# A nanobody at its interface with YwnH

The target was YwnH, a putative bacterial phosphinothricin acetyltransferase. Every structure and outcome described here came from computation, and none from an assay.

Target sequence: MTADTEPVSVEDRRQWFLNHSEKRPLYVKTDEDGNIYGWLSFETFYGRPAYNGTVEMSIYLNQDYRGKGLGSLFLQEAIDLAPSLGIRTLLAFIFGHNEASIRLFKKHGFETWGHLPRIAEMDGSRYDLDILGKEL

Starting nanobody: EVQLVESGGGLVQPGGSLRLSCTASGMSGSILLMGWYRQAPGNQRELAATIFYNGRTLYADSVKGRFTISRDKNTVYLQMNSLKPEDTAVYYCHLILGDSVIYATNYWGQGTQVTVSS

Predicted complex (target, then binder):
């Protein structure tokens, strides 16, 4: 961190948080009342130097904000930001049954690069995991 | 069914301390964050503190330096020190669950009363 920036506090909308892991940030969006309605994160993939240009990205948007095009906008913002962080490859790990998310990512230039059958287990059920990738 | 069980509220004098806890159960996803919002009579609910899945935290300016949030697995804690009458509110446990999808679900506890009064 090049400045002693405090964590993002309750402020007007479009607020972002960038911590000491500046290459792998977590950006938070809050409304006017300070309620978190979404975030985006870039996480290290695999943890070896050969993969430093590759990250797993995750996007969260509060369910109450559905149907307003915000998912597409937020995803595009993340894509636009990534090169400034030294990122050349984005990976997204999405359950195979989540067709809406897969369609959204493909609309933004992601492609299916991998499929891992039944690798996830939640609430007693097994789920497939798709790996979607995008070169920047 | 997701359940959030809060505890630790109560009546305390100004300058005192309380420790809130909230345990989540019945989840069908990964915990993306847990935290605490509060609502004083006549006011809207506002964020007090949040801790993300990677350990990063976010605090309201009004509590920064006095409150400390932490998490152990599915239980989140809020250590509240140097309490003031302005901290009097119902404190709600907040949970966001996700599964690597864009949309995730918010869950709220029933609230625990904190009263700071001489």
């Amino acid at each position: 961190m090049t400045a002693d920036t405090e964590p993002v506090s309750v402020e007007d909308r479009r607020q972002w948080f960038l911590n000491h892991s500046e290459k792998r940030p977590l950006y938070v969006k809050t409304d006017e009342d300070g309620n978190i309605y979404g975030w985006l994160s870039f996480e290290t993939f695999y943890g070896r130097p050969a993969y430093n240009g590759t990250v797993e990205m995750s996007i969260y948007l509060n369910q109450d904000y559905r149907g307003k095009g915000l998912g597409s906008l937020f995803l595009q913002e993340a894509i636009d930001l990534a090169p400034s962080l030294g990122i050349r490859t984005l990976l997204a790990f999405i359950f195979g049954h989540n067709e809406a998310s897969i369609r959204l990512f493909k609309k933004h230039g992601f492609e299916t690069w991998g499929h891992l059958p039944r690798i996830a287990e939640m609430d007693g059920s097994r789920y497939d995991l798709d790996i979607l990738g995008k070169e920047l | 069914e997701v359940q959030l069980v809060e505890s630790g509220g109560g009546l305390v004098q100004p300058g005192g301390s309380l420790r809130l806890s909230c345990t989540a159960s019945g989840m069908s996803g990964s915990i993306l964050l847990m935290g605490w919002y509060r609502q004083a009579p006549g006011n809207q609910r506002e964020l007090a503190a949040t801790i993300f899945y990677n350990g990063r935290t976010l605090y309201a300016d009004s509590v920064k330096g006095r409150f400390t949030i932490s998490r152990d697995k599915n239980t989140v804690y809020l250590q509240m020190n140097s309490l003031k009458p302005e901290d009097t509110a119902v404190y709600y446990c907040h949970l966001i669950l996700g599964d690597s999808v864009i949309y995730a679900t918010n869950y709220w506890g029933q609230g625990t009363q904190v009263t700071v009064s001489s």

Numbering runs sequentially along each chain, without antibody conventions. In the starting model, the nanobody's CDR3 lay along a target strand, with Ile102 and Ala104 hydrogen-bonding backbone to backbone with target Leu61 and Ala104 also with target Gln63. The binder's Leu32, Leu33, Phe52 and Ile96 gathered around target Trp39, while CDR2 added polar contacts nearby. Each variant was made from, and compared with, the best design so far, called the incumbent.

## CDR3 and its flanks

The first variant changed valine 101 to leucine and tyrosine 103 to arginine, both in CDR3, and its predicted effect on binding was unfavorable. Val101 had only grazed target Ile59, Asn98 and Ser101, while Tyr103 had rested against target Leu61 and Arg66. The variant could not be placed with confidence. Extra bulk at 101, or a positive charge beside target Arg66, might have been responsible.

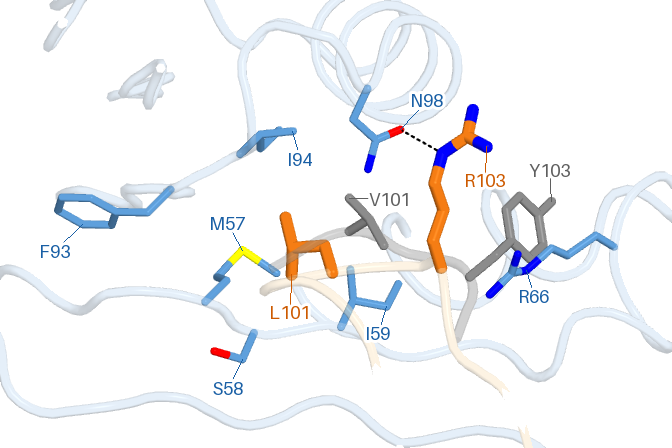
Valine 101 to leucine and tyrosine 103 to arginine near target Ile59, Arg66 and Asn98, with old side chains gray, new ones orange and target residues blue. These views use one predicted model apiece and draw its polar contacts as dashes; a bond that most other predictions lack is treated as absent in the text.

The model estimated that threonine 57 to serine in CDR2, with asparagine 106 to tyrosine in CDR3, left binding about the same. Thr57 had brushed target Phe17, and serine made no lasting contact. Tyrosine kept Asn106's packing against target Asn62 but lost its hydrogen bond, suggesting that the bond was dispensable.

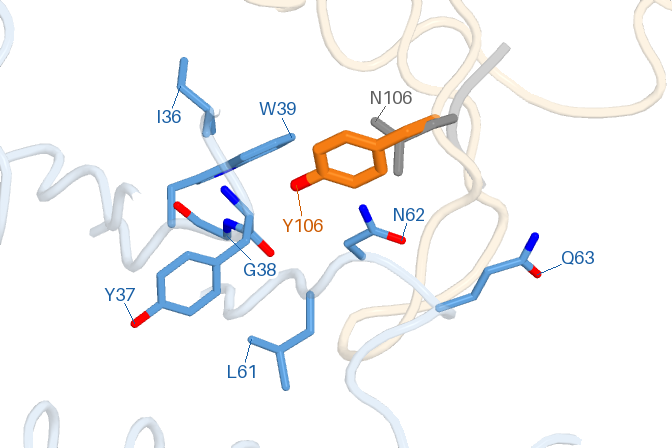
Asparagine 106 to tyrosine near target Trp39, Asn62 and Gln63.

For threonine 105 to glutamate in CDR3, the computed verdict was steady binding. Threonine had lain against target Gln63, which the longer, charged glutamate hardly reached. Elsewhere, binder Asn54 gained contact with target Glu43, possibly offsetting the loss.

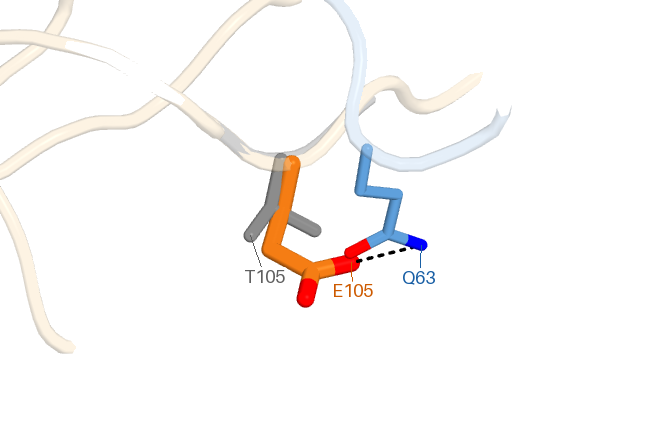
Threonine 105 to glutamate beside target Gln63.

## Around target Trp39

With leucine 32 to phenylalanine in CDR1 and isoleucine 96 to arginine in CDR3, the nanobody was expected to bind far less readily. Both original side chains had packed against target Trp39, and Leu32 also against target Tyr60. No reliable bound arrangement emerged. A rigid ring may have crowded this aromatic patch, or burying a charge may have been costly, but neither substitution was tried alone.

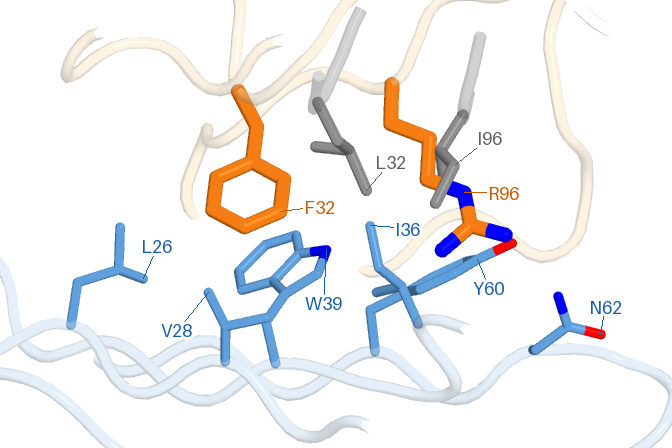
Leucine 32 to phenylalanine and isoleucine 96 to arginine near target Trp39 and Tyr60.

Tyrosine 53 to asparagine, in CDR2, had essentially no predicted effect. Tyrosine had hydrogen-bonded to target Ser41 and Glu43, whereas the shorter asparagine held no stable contact. Such bonds can contribute little when water readily replaces them.

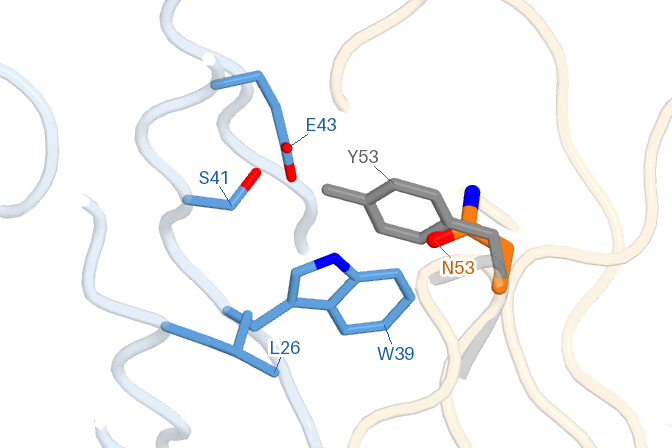
Tyrosine 53 to asparagine near target Trp39, Ser41 and Glu43.

By the model's estimate, arginine 56 to phenylalanine, also in CDR2, did not change binding. Arginine had lain on target Phe17 and Leu26 and hydrogen-bonded to the backbone of target Arg24. Phenylalanine kept none of this, so these contacts appeared optional in this incumbent.

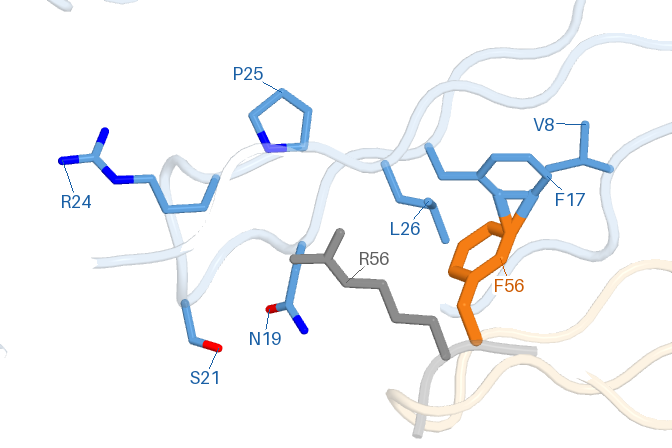
Arginine 56 to phenylalanine near target Phe17, Arg24 and Leu26.

## The CDR3 contact and the edge of CDR2

The verdict on tyrosine 103 to phenylalanine in CDR3 was little change in predicted binding. Without its hydroxyl, the ring stayed against target Arg66 but lost target Leu61, while binder Asp99 gained a hydrogen bond to target Asn98. Aromatic faces pair well with arginine, and the ring alone seemed sufficient.

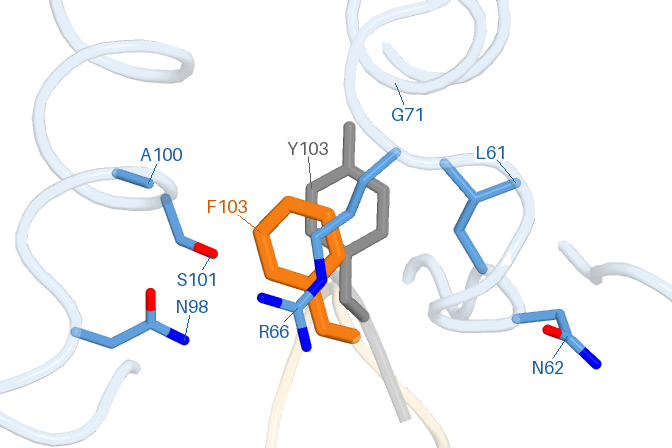
Tyrosine 103 to phenylalanine near target Leu61 and Arg66.

Carrying tyrosine 59 to phenylalanine, at the edge of CDR2, the nanobody was expected to bind as before. Tyrosine had only skimmed target Val8 and Ser9, and phenylalanine made no persistent contact. There was apparently little for the hydroxyl to do.

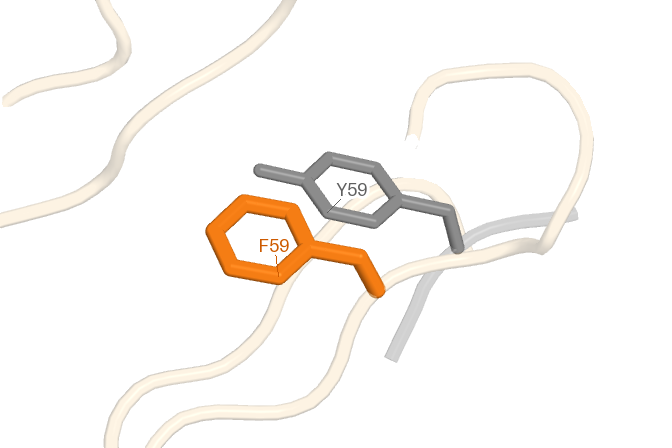
Tyrosine 59 to phenylalanine, with no target residue near enough to draw.

The computed effect of valine 101 to lysine in CDR3 was neutral. Like valine, lysine only brushed target Asn98 and Ser101, and it exchanged a faint contact with target Ile59 for one with target Tyr60. Its flexible chain may have kept the charge in solvent.

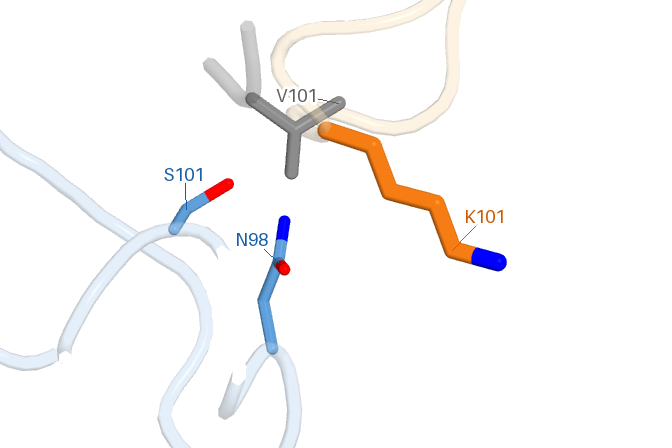
Valine 101 to lysine near target Asn98 and Ser101.

The model estimated that serine 100 to glycine with alanine 104 to glycine, both in CDR3, boosted binding, and this variant became the incumbent. Ser100 had lacked a stable contact, whereas Gly100 lightly touched target Phe95. Gly104 preserved the backbone hydrogen bonds to target Leu61 and Gln63, although binder Asn106 lost its bond to target Asn62. Glycine allows backbone angles that other residues resist, which may have eased the loop's fit. Neither substitution could be credited separately.

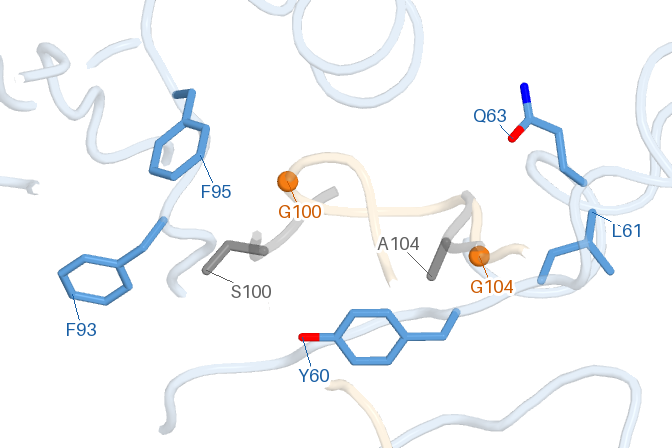
Serine 100 to glycine and alanine 104 to glycine near target Leu61, Gln63 and Phe95.

For valine 101 to alanine, the verdict was improved predicted binding, and it was carried forward. In the glycine-bearing CDR3, valine had packed against target Ile94. Alanine sat against target Asn98 instead, and neighboring Gly100 gained a backbone hydrogen bond to the backbone of target Phe95. The smaller side chain plausibly let the main chains approach each other.

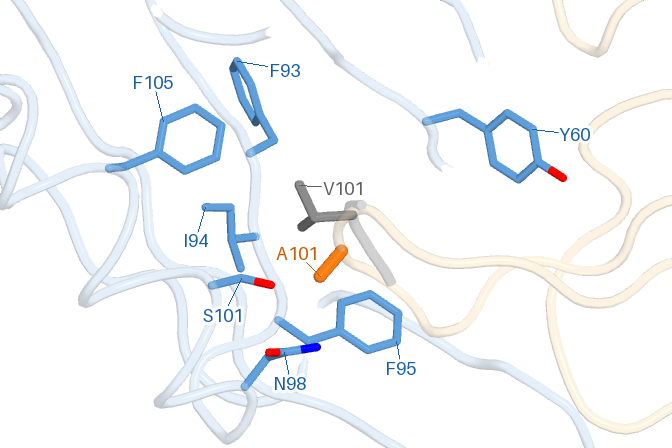
Valine 101 to alanine near target Ile94, Phe95 and Asn98.

## CDR1 and the loops beside it

With serine 30 to proline in CDR1, the nanobody was predicted to bind much as before. Proline's nonpolar ring settled against target Met122, which serine had merely grazed. Binder Gly29 lost its backbone hydrogen bond to target Asp123, while binder Asp99 gained one to target Asn98. The gains and losses may have canceled.

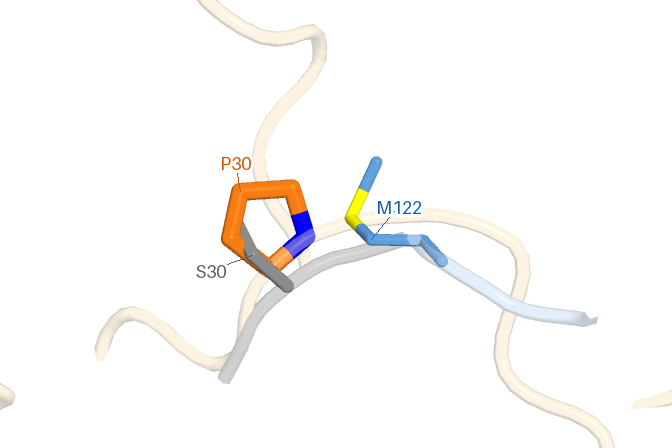
Serine 30 to proline beside target Met122.

Arginine 56 to phenylalanine in CDR2, combined with alanine 101 to isoleucine in CDR3, had a strongly unfavorable predicted effect. Position 56 lost its contact with target Leu26. Isoleucine traded target Asn98 for packing against target Ser58, Ala92, Ile94 and Phe105 and a backbone bond to target Ile59. However, the bonds from binder Gly100 to target Phe95 and from binder Gly29 to target Asp123 disappeared, suggesting that the new packing displaced the loops. Phe56 had been tolerated earlier, which pointed toward isoleucine, though that was in a different incumbent.

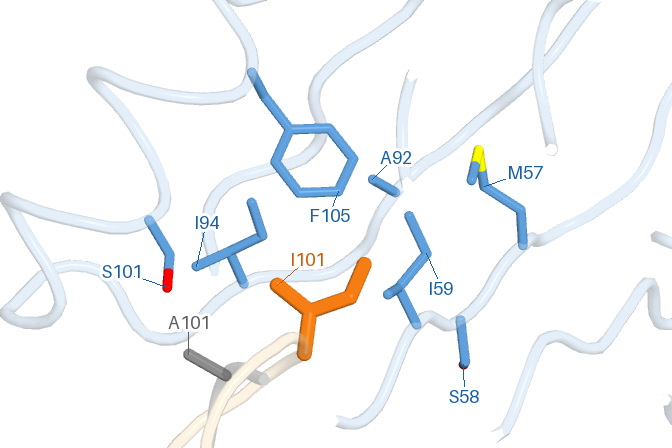
Alanine 101 to isoleucine near target Ser58, Ile59, Ile94 and Phe105.

When threonine 105 to glutamate was tried in this incumbent's CDR3, the model estimated that it diminished binding. Both residues packed against and hydrogen-bonded to target Gln63, so local contacts did not explain the decline. Farther along the loop, Gly100 lost its bond to target Phe95. The earlier incumbent had no such bond to lose, which may be why it tolerated glutamate.

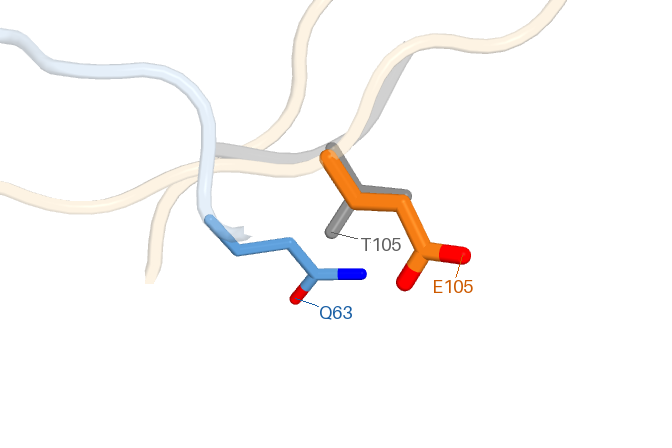
Threonine 105 to glutamate next to target Gln63.

## The target sheet, from Trp39 to Phe95

The computed verdict on leucine 33 to alanine in CDR1 was improved binding, making it the new incumbent. Alanine still packed against target Trp39, as leucine had. Binder Ile96 regained its contact with that tryptophan, and binder Thr50 and Phe52 now lay against target Ile36. Trimming the side chain probably let its neighbors seat more closely.

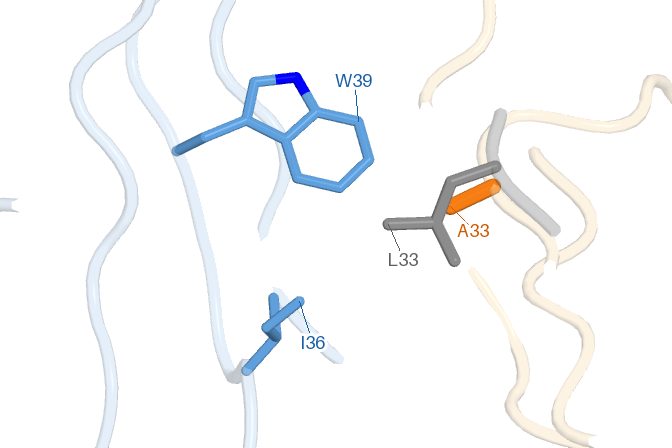
Leucine 33 to alanine near target Ile36 and Trp39.

With tyrosine 53 to arginine in CDR2, the nanobody was expected to bind less readily. Tyrosine now packed against target Trp39 as well as bonding to target Ser41 and Glu43. Arginine held no lasting contact, even with the oppositely charged glutamate. Asparagine had shed contacts earlier without penalty, so either the ring's newer packing mattered or arginine's length and charge were themselves unwelcome.

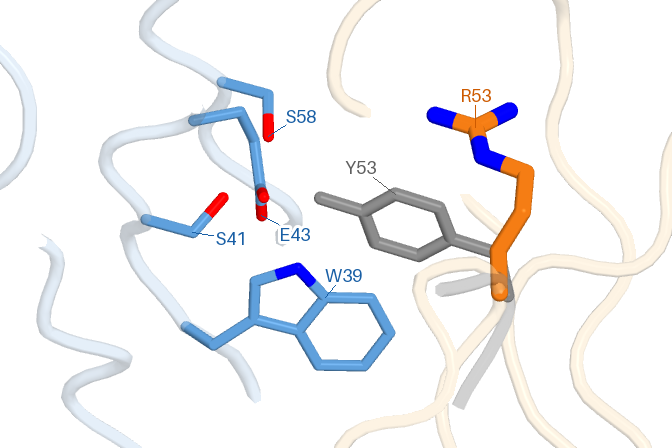
Tyrosine 53 to arginine near target Trp39, Ser41 and Glu43.

The predicted effect of alanine 101 to tyrosine in CDR3 was unfavorable. Tyrosine kept the contact with target Asn98 and added target His97, but Gly100 again lost its bond to target Phe95. The large ring seemingly bought side-chain contact at the expense of backbone pairing.

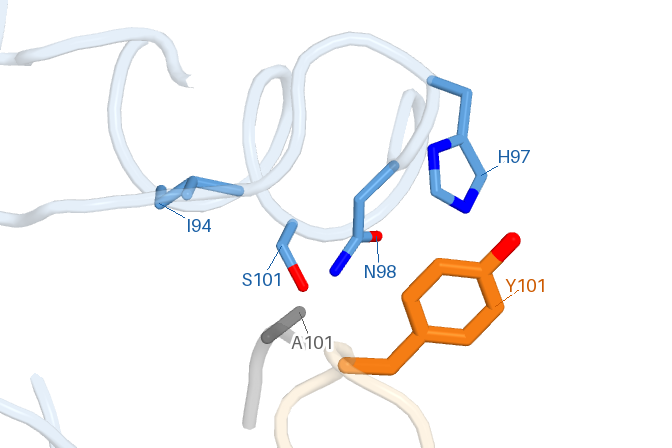
Alanine 101 to tyrosine near target Ile94, His97 and Asn98.

## What YwnH wants from a binder

The best design combined leucine 33 to alanine, serine 100 to glycine, valine 101 to alanine and alanine 104 to glycine. It was predicted to bind far better than the starting nanobody, with a confidently modelled interface.

Final nanobody: EVQLVESGGGLVQPGGSLRLSCTASGMSGSILAMGWYRQAPGNQRELAATIFYNGRTLYADSVKGRFTISRDKNTVYLQMNSLKPEDTAVYYCHLILGDGAIYGTNYWGQGTQVTVSS

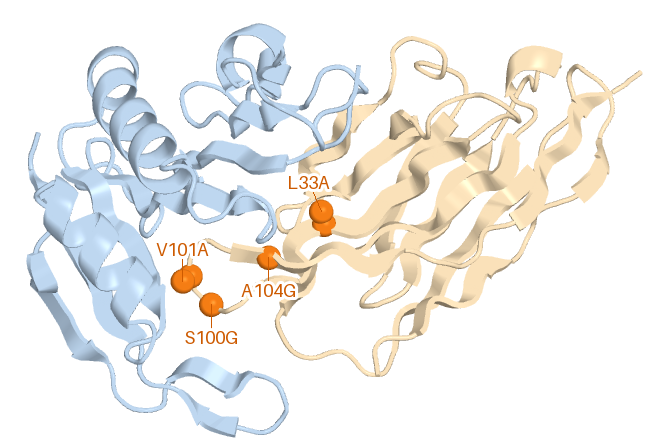
The final complex, with the target pale blue, the binder pale orange and the side chains that differ from the start as orange spheres.

The predictions favored a CDR3 whose backbone could pair closely with the target's: binder Gly100 with target Phe95, Ile102 with target Leu61, and Gly104 with target Leu61 and Gln63. That arrangement was best served by the glycine pair and a small alanine at 101. Beside them, nonpolar Ile102 lay against target Ile59 and Phe105, and an aromatic ring at 103 suited target Arg66.

Around target Trp39, the predictions favored close nonpolar packing from binder Leu32, Phe52 and Ile96, with alanine leaving room at 33 and tyrosine at 53 reaching target Ser41 and Glu43. Binder positions 30, 57, 59 and 106 appeared more permissive.

In the later incumbents, the predictions disfavored bulk at binder position 101, glutamate at 105 and arginine at 53. They also weighed against Phe32 with Arg96, and Leu101 with Arg103, though only as pairs. Every substitution carried forward made a side chain smaller, suggesting that this surface rewarded a close backbone fit more than added bulk.